# Fitting a helical minibinder to a bacterial Nif11 domain-containing protein

A surface that mixes charged side chains, exposed loop backbone and nonpolar patches poses an awkward chemical problem. Covering the nonpolar parts is favorable, but each polar group buried along the way loses its water and needs a new partner. The site considered here, on a bacterial Nif11 domain-containing protein, presented that mixture to a 90-residue helical minibinder.

The target sequence, possibly one domain of the full protein: MTFQEYLKQIIPNIDDPKVQGIAKLAADKGFDNLTSAQKYTLETGISDFIMKKCPNCGEEISYEDMAIAIENGHCSYCEHKWQKMQAE

The starting binder: GSEEARREAEEGYELSRRLYDEVMELLRRYGARMSLRIRKFMTATADQLRILAGLFKRGKAKELAREFLREAARRVREYRRTLERLEREA

Folding the sequences together gives this model.
Amino acid sequence: MTFQEYLKQIIPNIDDPKVQGIAKLAADKGFDNLTSAQKYTLETGISDFIMKKCPNCGEEISYEDMAIAIENGHCSYCEHKWQKMQAE
Amino acid sequence: GSEEARREAEEGYELSRRLYDEVMELLRRYGARMSLRIRKFMTATADQLRILAGLFKRGKAKELAREFLREAARRVREYRRTLERLEREA
């Protein structure tokens, strides 16, 4: 999953209309076609939807897993370890 | 041997309890000023610490539980640092 695909996924959950509008523009035309000011506004405005590294193990989190990882508070690998620990 | 294991379990329990209390205090003190993301992470961390404390108290905590406790301690330090930064900027 690309950033652009992930952005399309989170757009309905963006509360700030300015940030949402810029997200729609980026999803349609690509992030690189934004002005510097638009890029800054987008990146800061969607920071609650981004978790690049697992807070538990520090490993990179793919966009495919990112929404679930934010909900769980750690990456899918750490979630598997957590479930295994509890089943022991 | 077994005395060392008991000491480690007691230390794990006490640390888990102390970190849980710290997270709950940070949530109480800074709750309205936190982003949704930070609040979710802190809530998840508190839930993990509660479960870890139970495992250490019952003597069922193994290597994975200790691993999760170490990472939770690191996260709580980062949360405190982040929230103290926000307080200074206010």

Every structure and binding effect described below was predicted by computation, and none was measured. A script chose the mutations, and each mutant was made from and compared with the working design, meaning the best design up to that point. The starting binder could not be placed reliably on the target.

## 1. Q48E

Binder Q48, in helix 2, had no assignable partners when it was changed from a neutral amide to an acid. Carrying Q48E, the binder was essentially unchanged in predicted binding relative to the working design. It still lacked a dependable pose, so there were no contacts to interpret, and the mutation was not kept.

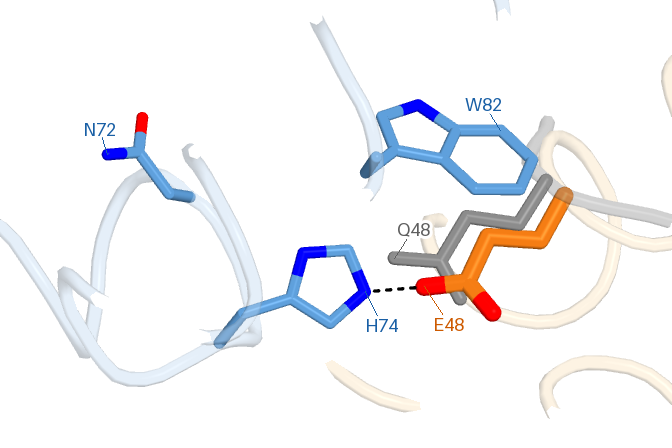
Q48E is shown with target N72, H74 and W82, with the old side chain gray, the new one orange and target residues blue. Each close-up shows one of several predicted models, with close polar atoms joined by dashes; the discussion ignores those that don't recur across predictions.

## 2. F41Y

F41Y added a hydroxyl to an aromatic ring in binder helix 2 that had no defined contacts. When it was tried, modelled binding held about steady. The added hydrogen-bonding group brought no settled position on the target, and the starting sequence remained the working design.

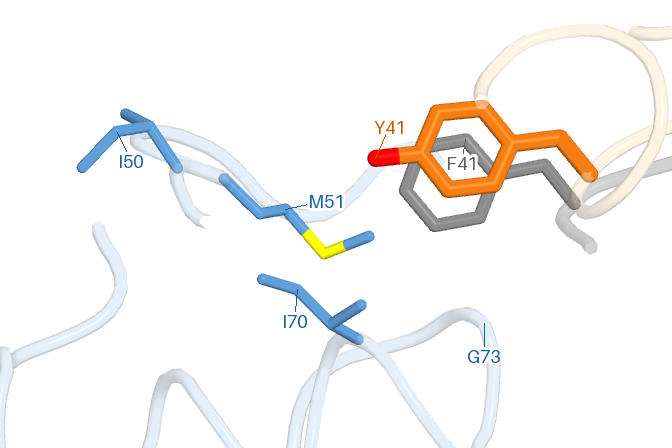
F41Y is shown with target I50, M51, I70 and G73.

## 3. F68L+E71R

In binder helix 3, F68L replaced a ring with a branched chain and E71R reversed a charge. Neither original residue had identifiable partners. Against the target, this mutant was predicted to perform worse than the working design and was set aside. Its placement was also uncertain, leaving the decline unexplained.

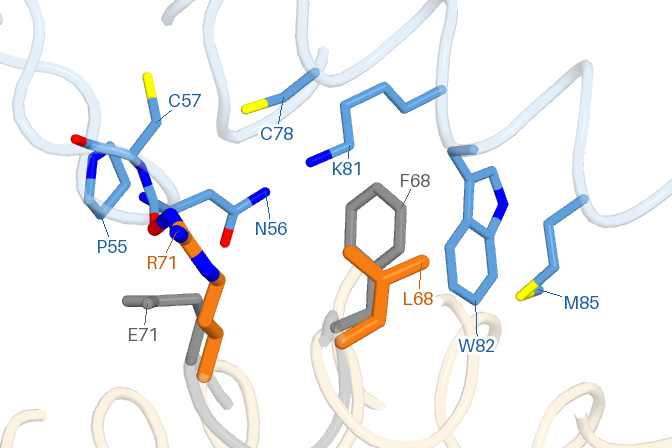
F68L+E71R is shown with target P55, N56, K81, W82 and M85.

## 4. F41W+L52Y

F41W+L52Y enlarged two side chains in binder helix 2, both without established contacts. The mutant was predicted to bind the target worse and was discarded. No trustworthy pose emerged to show whether either large ring was at fault.

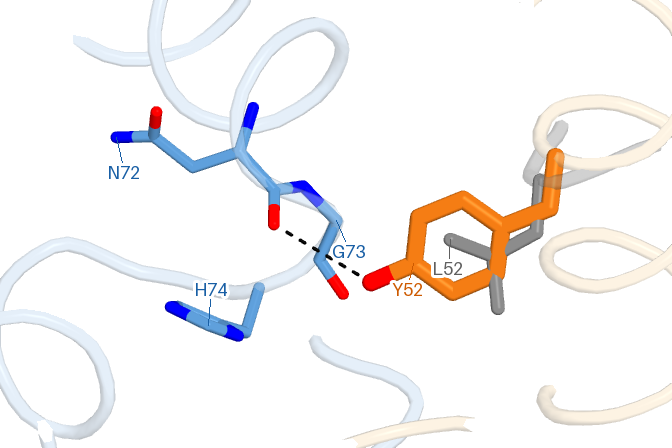
L52Y is shown with target N72, G73 and H74, with the old binder laid onto the new pose.

## 5. Q48R+E71H

Q48R put a long, positive side chain on binder helix 2, and E71H replaced an acid on helix 3 with an imidazole ring. Neither old residue had defined contacts. Carrying both, the binder was greatly improved in predicted binding and became the working design.

A defined interface now appeared. Binder R48 hydrogen-bonded to target H74 and the N72 backbone, lay against H74 and W82, and formed a salt bridge with E79. Binder H71 rested on target N56 and hydrogen-bonded to its backbone. Arginine plausibly suited its place because its flat guanidinium group can donate hydrogen bonds while lying beside aromatic rings, although this pair alone could not apportion the credit.

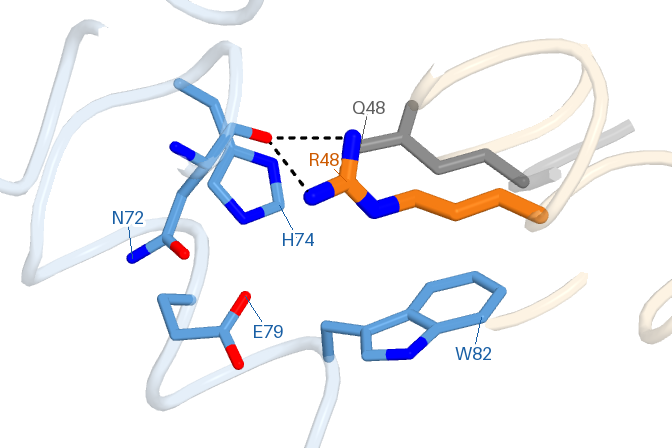
Q48R is shown with target N72, H74, E79 and W82.

## 6. R48Q+F68Q

R48Q removed the arginine that engaged target N72, H74, E79 and W82, while F68Q replaced a helix 3 ring lying against target K81 and W82. With this pair, modelled binding dropped sharply, and the working design stood. The binder no longer had a reliable pose, perhaps because the glutamines covered target W82 poorly, though either change could have dominated.

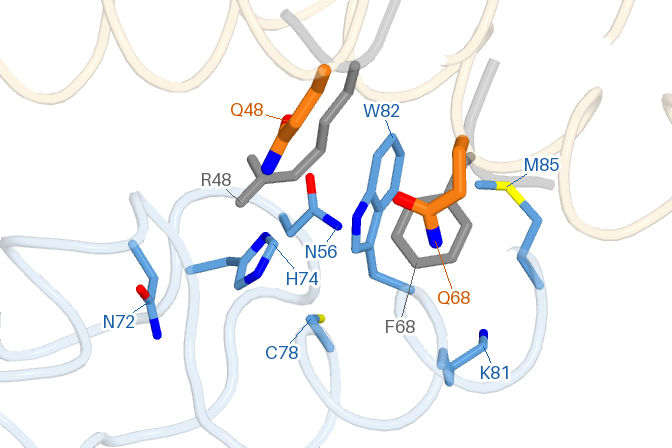
R48Q+F68Q is shown with target N56, N72, H74, K81 and W82.

## 7. F41V+D47K

In binder helix 2, F41V shrank a residue touching target P55, and D47K reversed the charge of one with no persistent contact. The mutant was predicted to perform better than the working design, and both mutations were carried forward.

Binder V41 touched target P55 and G73, while binder K47 found no lasting partner. Elsewhere, binder R37 gained close contact and a backbone hydrogen bond with target D48, and binder F68 reached target N56. The smaller valine may have let the helix settle, but lysine could also have helped through longer-range attraction to the target's acids.

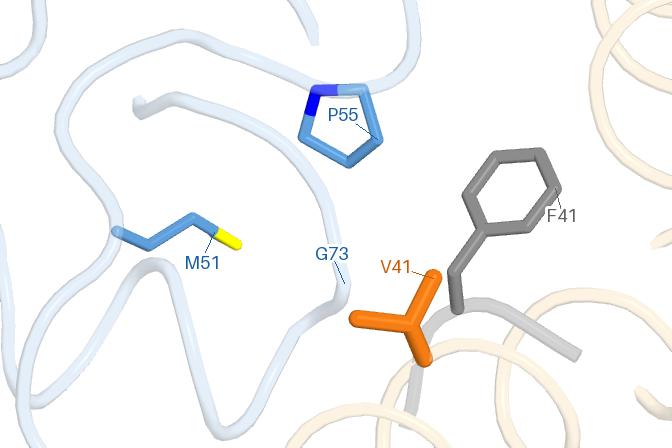
F41V is shown with target M51, P55 and G73.

## 8. I51L+L64R

I51L reshaped a helix 2 side chain resting on target W82, and L64R put a charge where helix 3 met target K84 and M85. The mutant was predicted to bind worse and was not kept.

Both new residues retained those neighbors. Binder R64 also formed a salt bridge with target E88 but sat near the positive K84, and binder R74 lost its hydrogen bond to the target N56 backbone. Repulsion may have offset the new attraction, though I51L could have contributed.

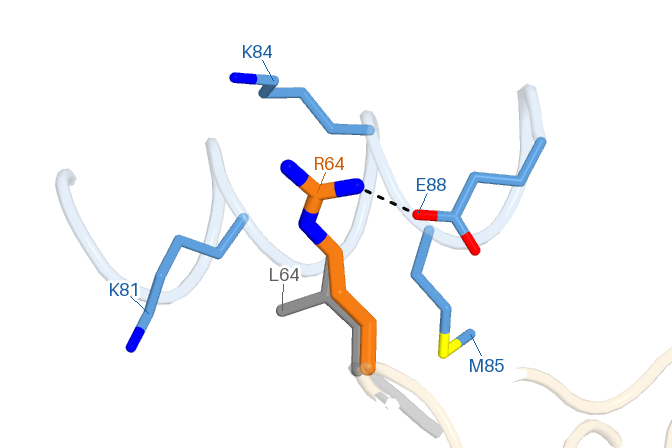
L64R is shown with target K81, K84, M85 and E88.

## 9. L36M+L64F

Binder L36, in helix 2, hydrogen-bonded through its backbone to target D48, while binder L64 lay against target K84 and M85. Carrying L36M+L64F, the binder was impaired in predicted binding, so both leucines stayed.

Binder M36 kept the hydrogen bond and also leaned on target D48. Binder F64 touched target K81 and M85, and binder A65 lost contact with that methionine. The rigid ring may have disturbed the fit around target M85, although its effect was not isolated.

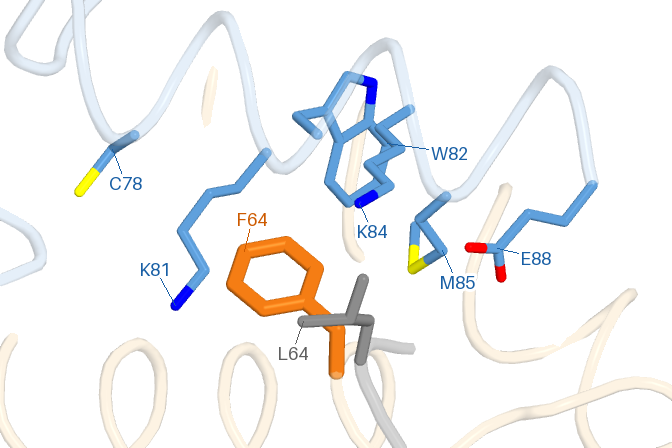
L64F is shown with target K81, W82, K84, M85 and E88.

## 10. E67D+F68L

In binder helix 3, E67D shortened the acid paired with target K81, and F68L removed the ring touching target N56, K81 and W82. When the pair was tried, modelled binding fell steeply, and neither was kept. The binder could no longer be positioned with confidence. Charge and nonpolar character had been preserved, suggesting that reach or shape mattered at one or both positions.

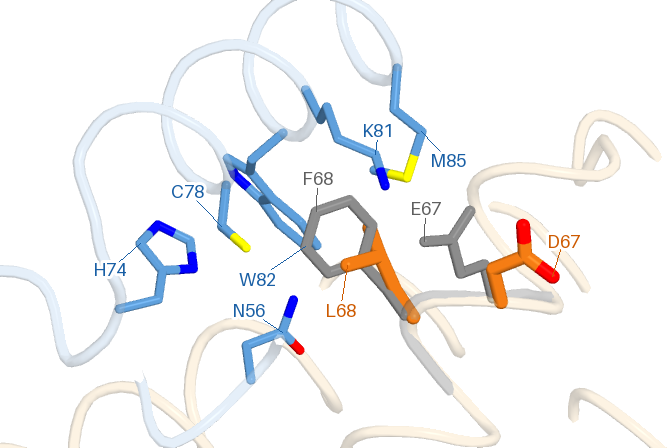
E67D+F68L is shown with target N56, K81, W82 and M85, with the mutant laid onto the earlier design's pose.

## 11. L36F+A44W

L36F+A44W added rings to binder helix 2, where the L36 backbone bonded to target D48 and binder A44 only grazed target N72 and G73. Against the target, the mutant was predicted to perform far worse than the working design and was dropped.

Binder F36 kept its hydrogen bond and pressed against target D48, to which binder S35 now also bonded. Binder W44 contacted target N72, G73 and H74 and hydrogen-bonded to the N72 backbone. These gains did not explain the result, although crowding was one possibility. An interface can gain contacts while its predicted binding deteriorates.

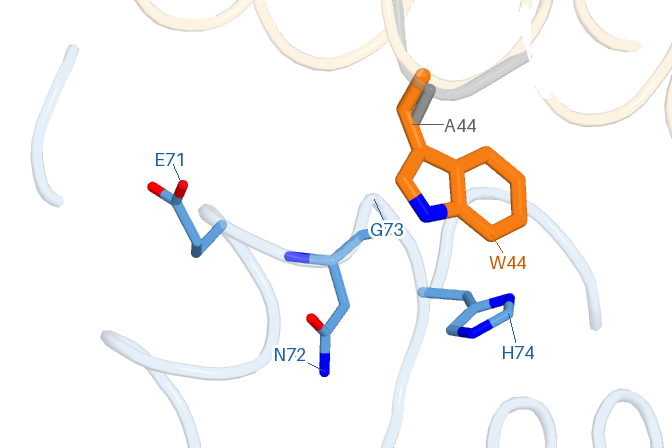
A44W is shown with target E71, N72, G73 and H74.

## 12. R75Y

Binder R75, in helix 3, lay against target P55 and N56 and hydrogen-bonded to the latter. The R75Y mutant was predicted to bind better and became the working design.

Binder Y75 kept both neighbors without the hydrogen bond. Aromatic rings often fit well against proline, which may explain the gain from this single mutation. More distant contacts shifted too: binder R37 reached target I70, and binder R48 gained a hydrogen bond to the target G73 backbone while losing its hydrogen bond to H74 and its salt bridge with E79.

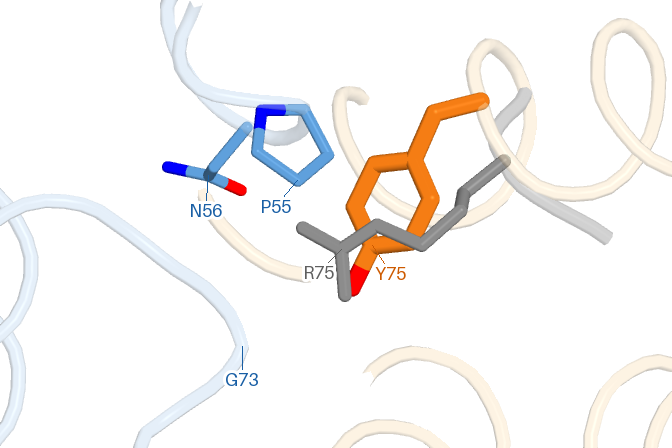
R75Y is shown with target P55, N56 and G73.

## 13. I51A+L52M

Binder I51 and L52, in helix 2, both touched target W82, and the leucine also met target M85. Carrying I51A+L52M, the binder was weaker in predicted binding than the working design, which was retained. Both new side chains still reached target W82, but binder M52 missed target M85. Thinner coverage of this nonpolar patch, through either mutation, was a likely cause.

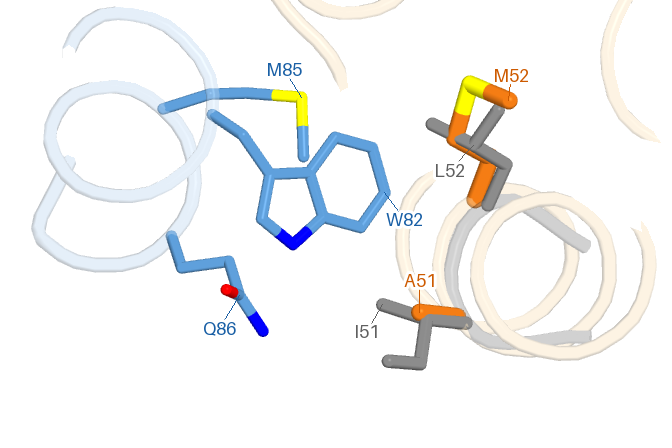
I51A+L52M is shown with target W82, M85 and Q86.

## 14. V41F+R48Q

V41F+R48Q restored two starting residues. Binder V41 had touched target P55, while binder R48 had bonded to the target N72 and G73 backbone and rested on H74 and W82. With the reversions, modelled binding dropped sharply, and they were not kept.

Binder F41 touched target P55 and G73. Binder Q48 hydrogen-bonded to target H74 and the N72 backbone and still met W82, but lacked the G73 bond and the close fit against H74. Glutamine's shorter reach may have mattered, as may the returning bulk at binder position 41.

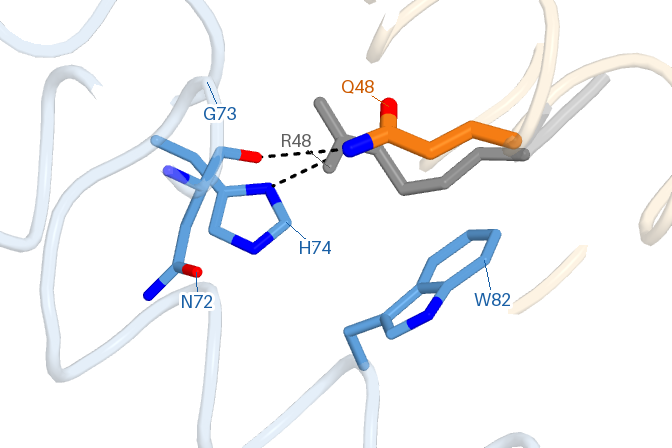
R48Q is shown with target N72, G73, H74 and W82.

## 15. R48D

R48D put a short acid in place of the arginine spanning target N72, G73, H74 and W82. This mutant was predicted to perform far worse than the working design and was discarded. No dependable pose remained, and here a single mutation was responsible. Aspartate cannot donate hydrogen bonds to backbone carbonyls and offers little surface to aromatic rings, which probably accounted for the loss, perhaps along with repulsion from target E79.

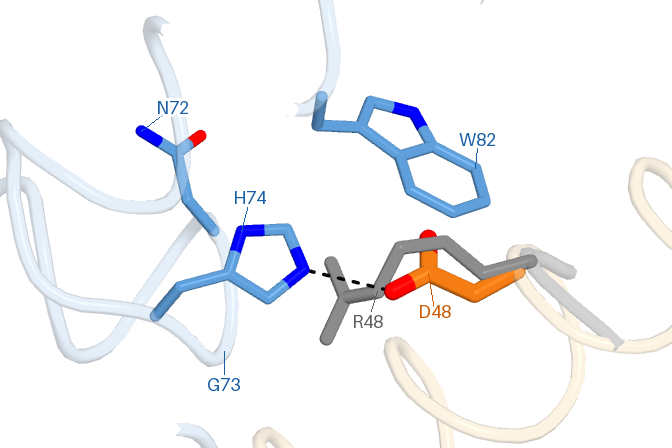
R48D is shown with target N72, G73, H74 and W82.

## 16. I51L+F68I

Binder I51 and F68 both rested on target W82, with the phenylalanine also touching target N56 and K81. The I51L+F68I mutant was predicted to bind much worse and was set aside.

Binder L51 kept its contact, whereas binder I68 met target W82 and M85 but neither N56 nor K81. Binder L64 gained target E88, but binder K40, R48 and L52 lost their links to target E71, G73 and M85, respectively. Removing the ring may have shifted the whole interface, though I51L was never tested alone.

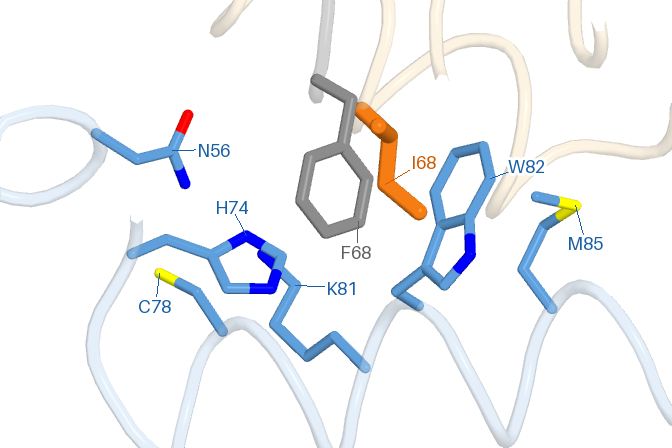
F68I is shown with target N56, K81, W82 and M85.

## 17. S35H+E67D

Binder S35, in a loop, just brushed target D48, while binder E67 formed a salt bridge with target K81. Carrying S35H+E67D, the binder was severely impaired in predicted binding, and the working design stood.

Binder H35 only skimmed target S47 and D48, and binder D67 had no stable partner. Binder L36 gained contact with target D48, binder K62 lost target E88, and binder R48 traded its bond to target G73 for polar links to H74 and E79. Aspartate was probably too short to hold target K81, although the histidine may have added to the cost.

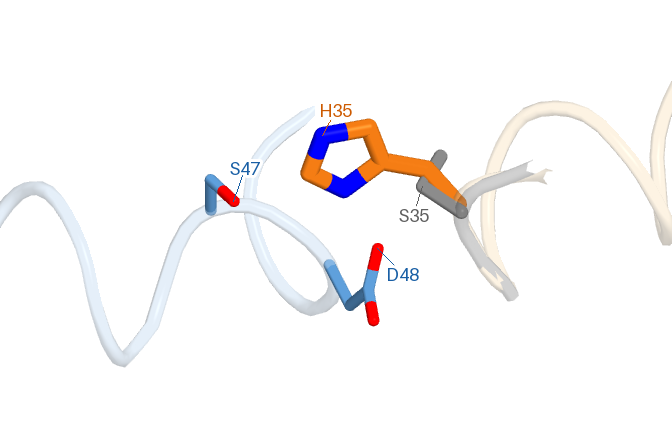
S35H is shown with target S47 and D48.

## 18. R48Q+H71R

R48Q shortened the residue engaging target N72, G73, H74 and W82, and H71R replaced the histidine that lay on target N56 and bonded to its backbone. When the pair was tried, modelled binding declined, and neither was carried forward.

Binder Q48 again bonded to target N72 and H74 and touched W82. Binder R71 contacted target N56 and C57 without the backbone hydrogen bond. Binder R74 lost its bond to the target P55 backbone, while binder K40 gained target I70. Poorer pairing with either target loop could explain the decline.

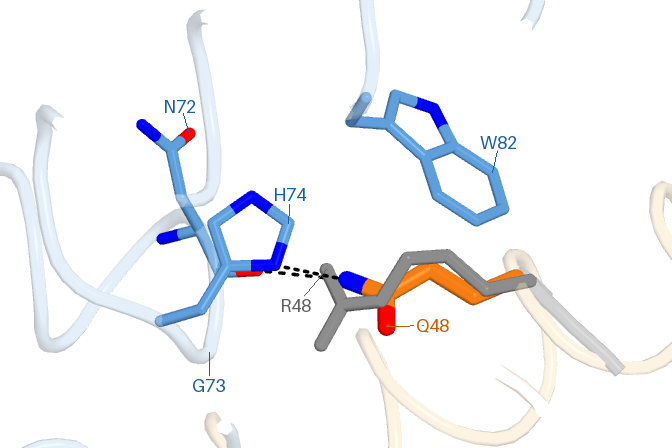
R48Q is shown with target N72, G73, H74 and W82.

## 19. E67R+H71R

In binder helix 3, E67R reversed the charge paired with target K81, and H71R replaced the ring bonded to the target N56 backbone. Against the target, the mutant was predicted to perform far worse than the working design and was not kept.

Binder R67 found no lasting partner, binder R71 touched target N56 and C57 without hydrogen bonding, and binder R74 again lost its bond to target P55. Losing the salt bridge probably compounded the poorer fit along the loop, though the effects were not separated.

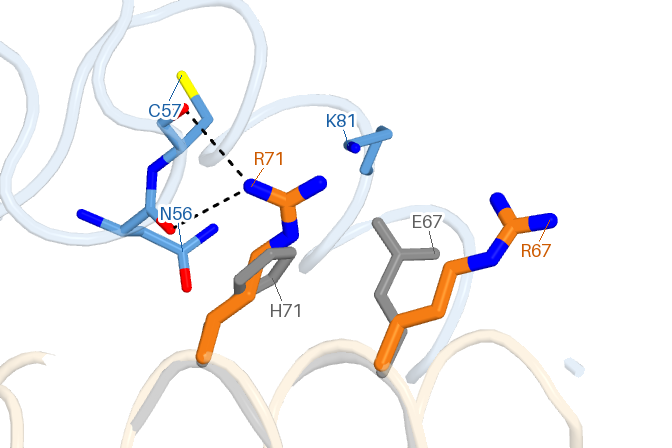
E67R+H71R is shown with target N56, C57 and K81.

## The final design

The best design overall was mutant 12, which carried F41V+D47K+Q48R+E71H+R75Y relative to the start. Its predicted binding was far better than the starting binder's, and its interface was modelled with confidence.

The final sequence: GSEEARREAEEGYELSRRLYDEVMELLRRYGARMSLRIRKVMTATAKRLRILAGLFKRGKAKELAREFLRHAARYVREYRRTLERLEREA

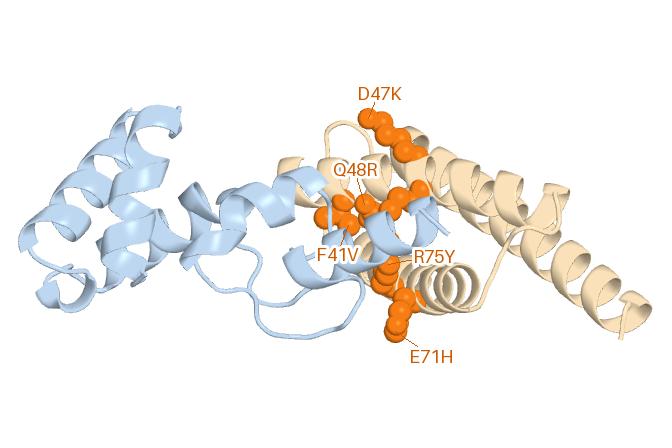
The whole final complex is shown with the target pale blue, the binder pale orange and the side chains that differ from the start as orange spheres.

## What this target wants from a binder

The predictions favored nonpolar coverage of target W82 and M85, supplied by binder I51, L52 and L55 on helix 2 and L64, A65 and F68 on helix 3. Beside that patch, they favored arginine at binder position 48, long enough to hydrogen-bond to the target N72 and G73 backbone while lying against H74 and W82.

At the target P55 and N56 loop, the favored design placed an aromatic Y75 and a compact V41, with binder H71 and R74 satisfying the loop's backbone. Binder E67 and K40 supplied opposite charges for target K81 and E71, respectively. The backbone of binder L36 and R37 held target D48, and that arginine also bonded to the target S47 and I50 backbone. Single mutations supported binder R48 and Y75 directly, whereas the other preferences were inferred from paired mutations or contacts alone.

The predictions argued against an acid at binder position 48. With the caution that paired mutations require, they also argued against glutamine there, removing the ring at 68, shortening or reversing the acid at 67, arginine at 64 or 71, reshaping 51 and 52, and large rings at 36, 41, 44 or 64. Overall, they favored side chains with the reach and shape to match their partners over those that simply added contacts.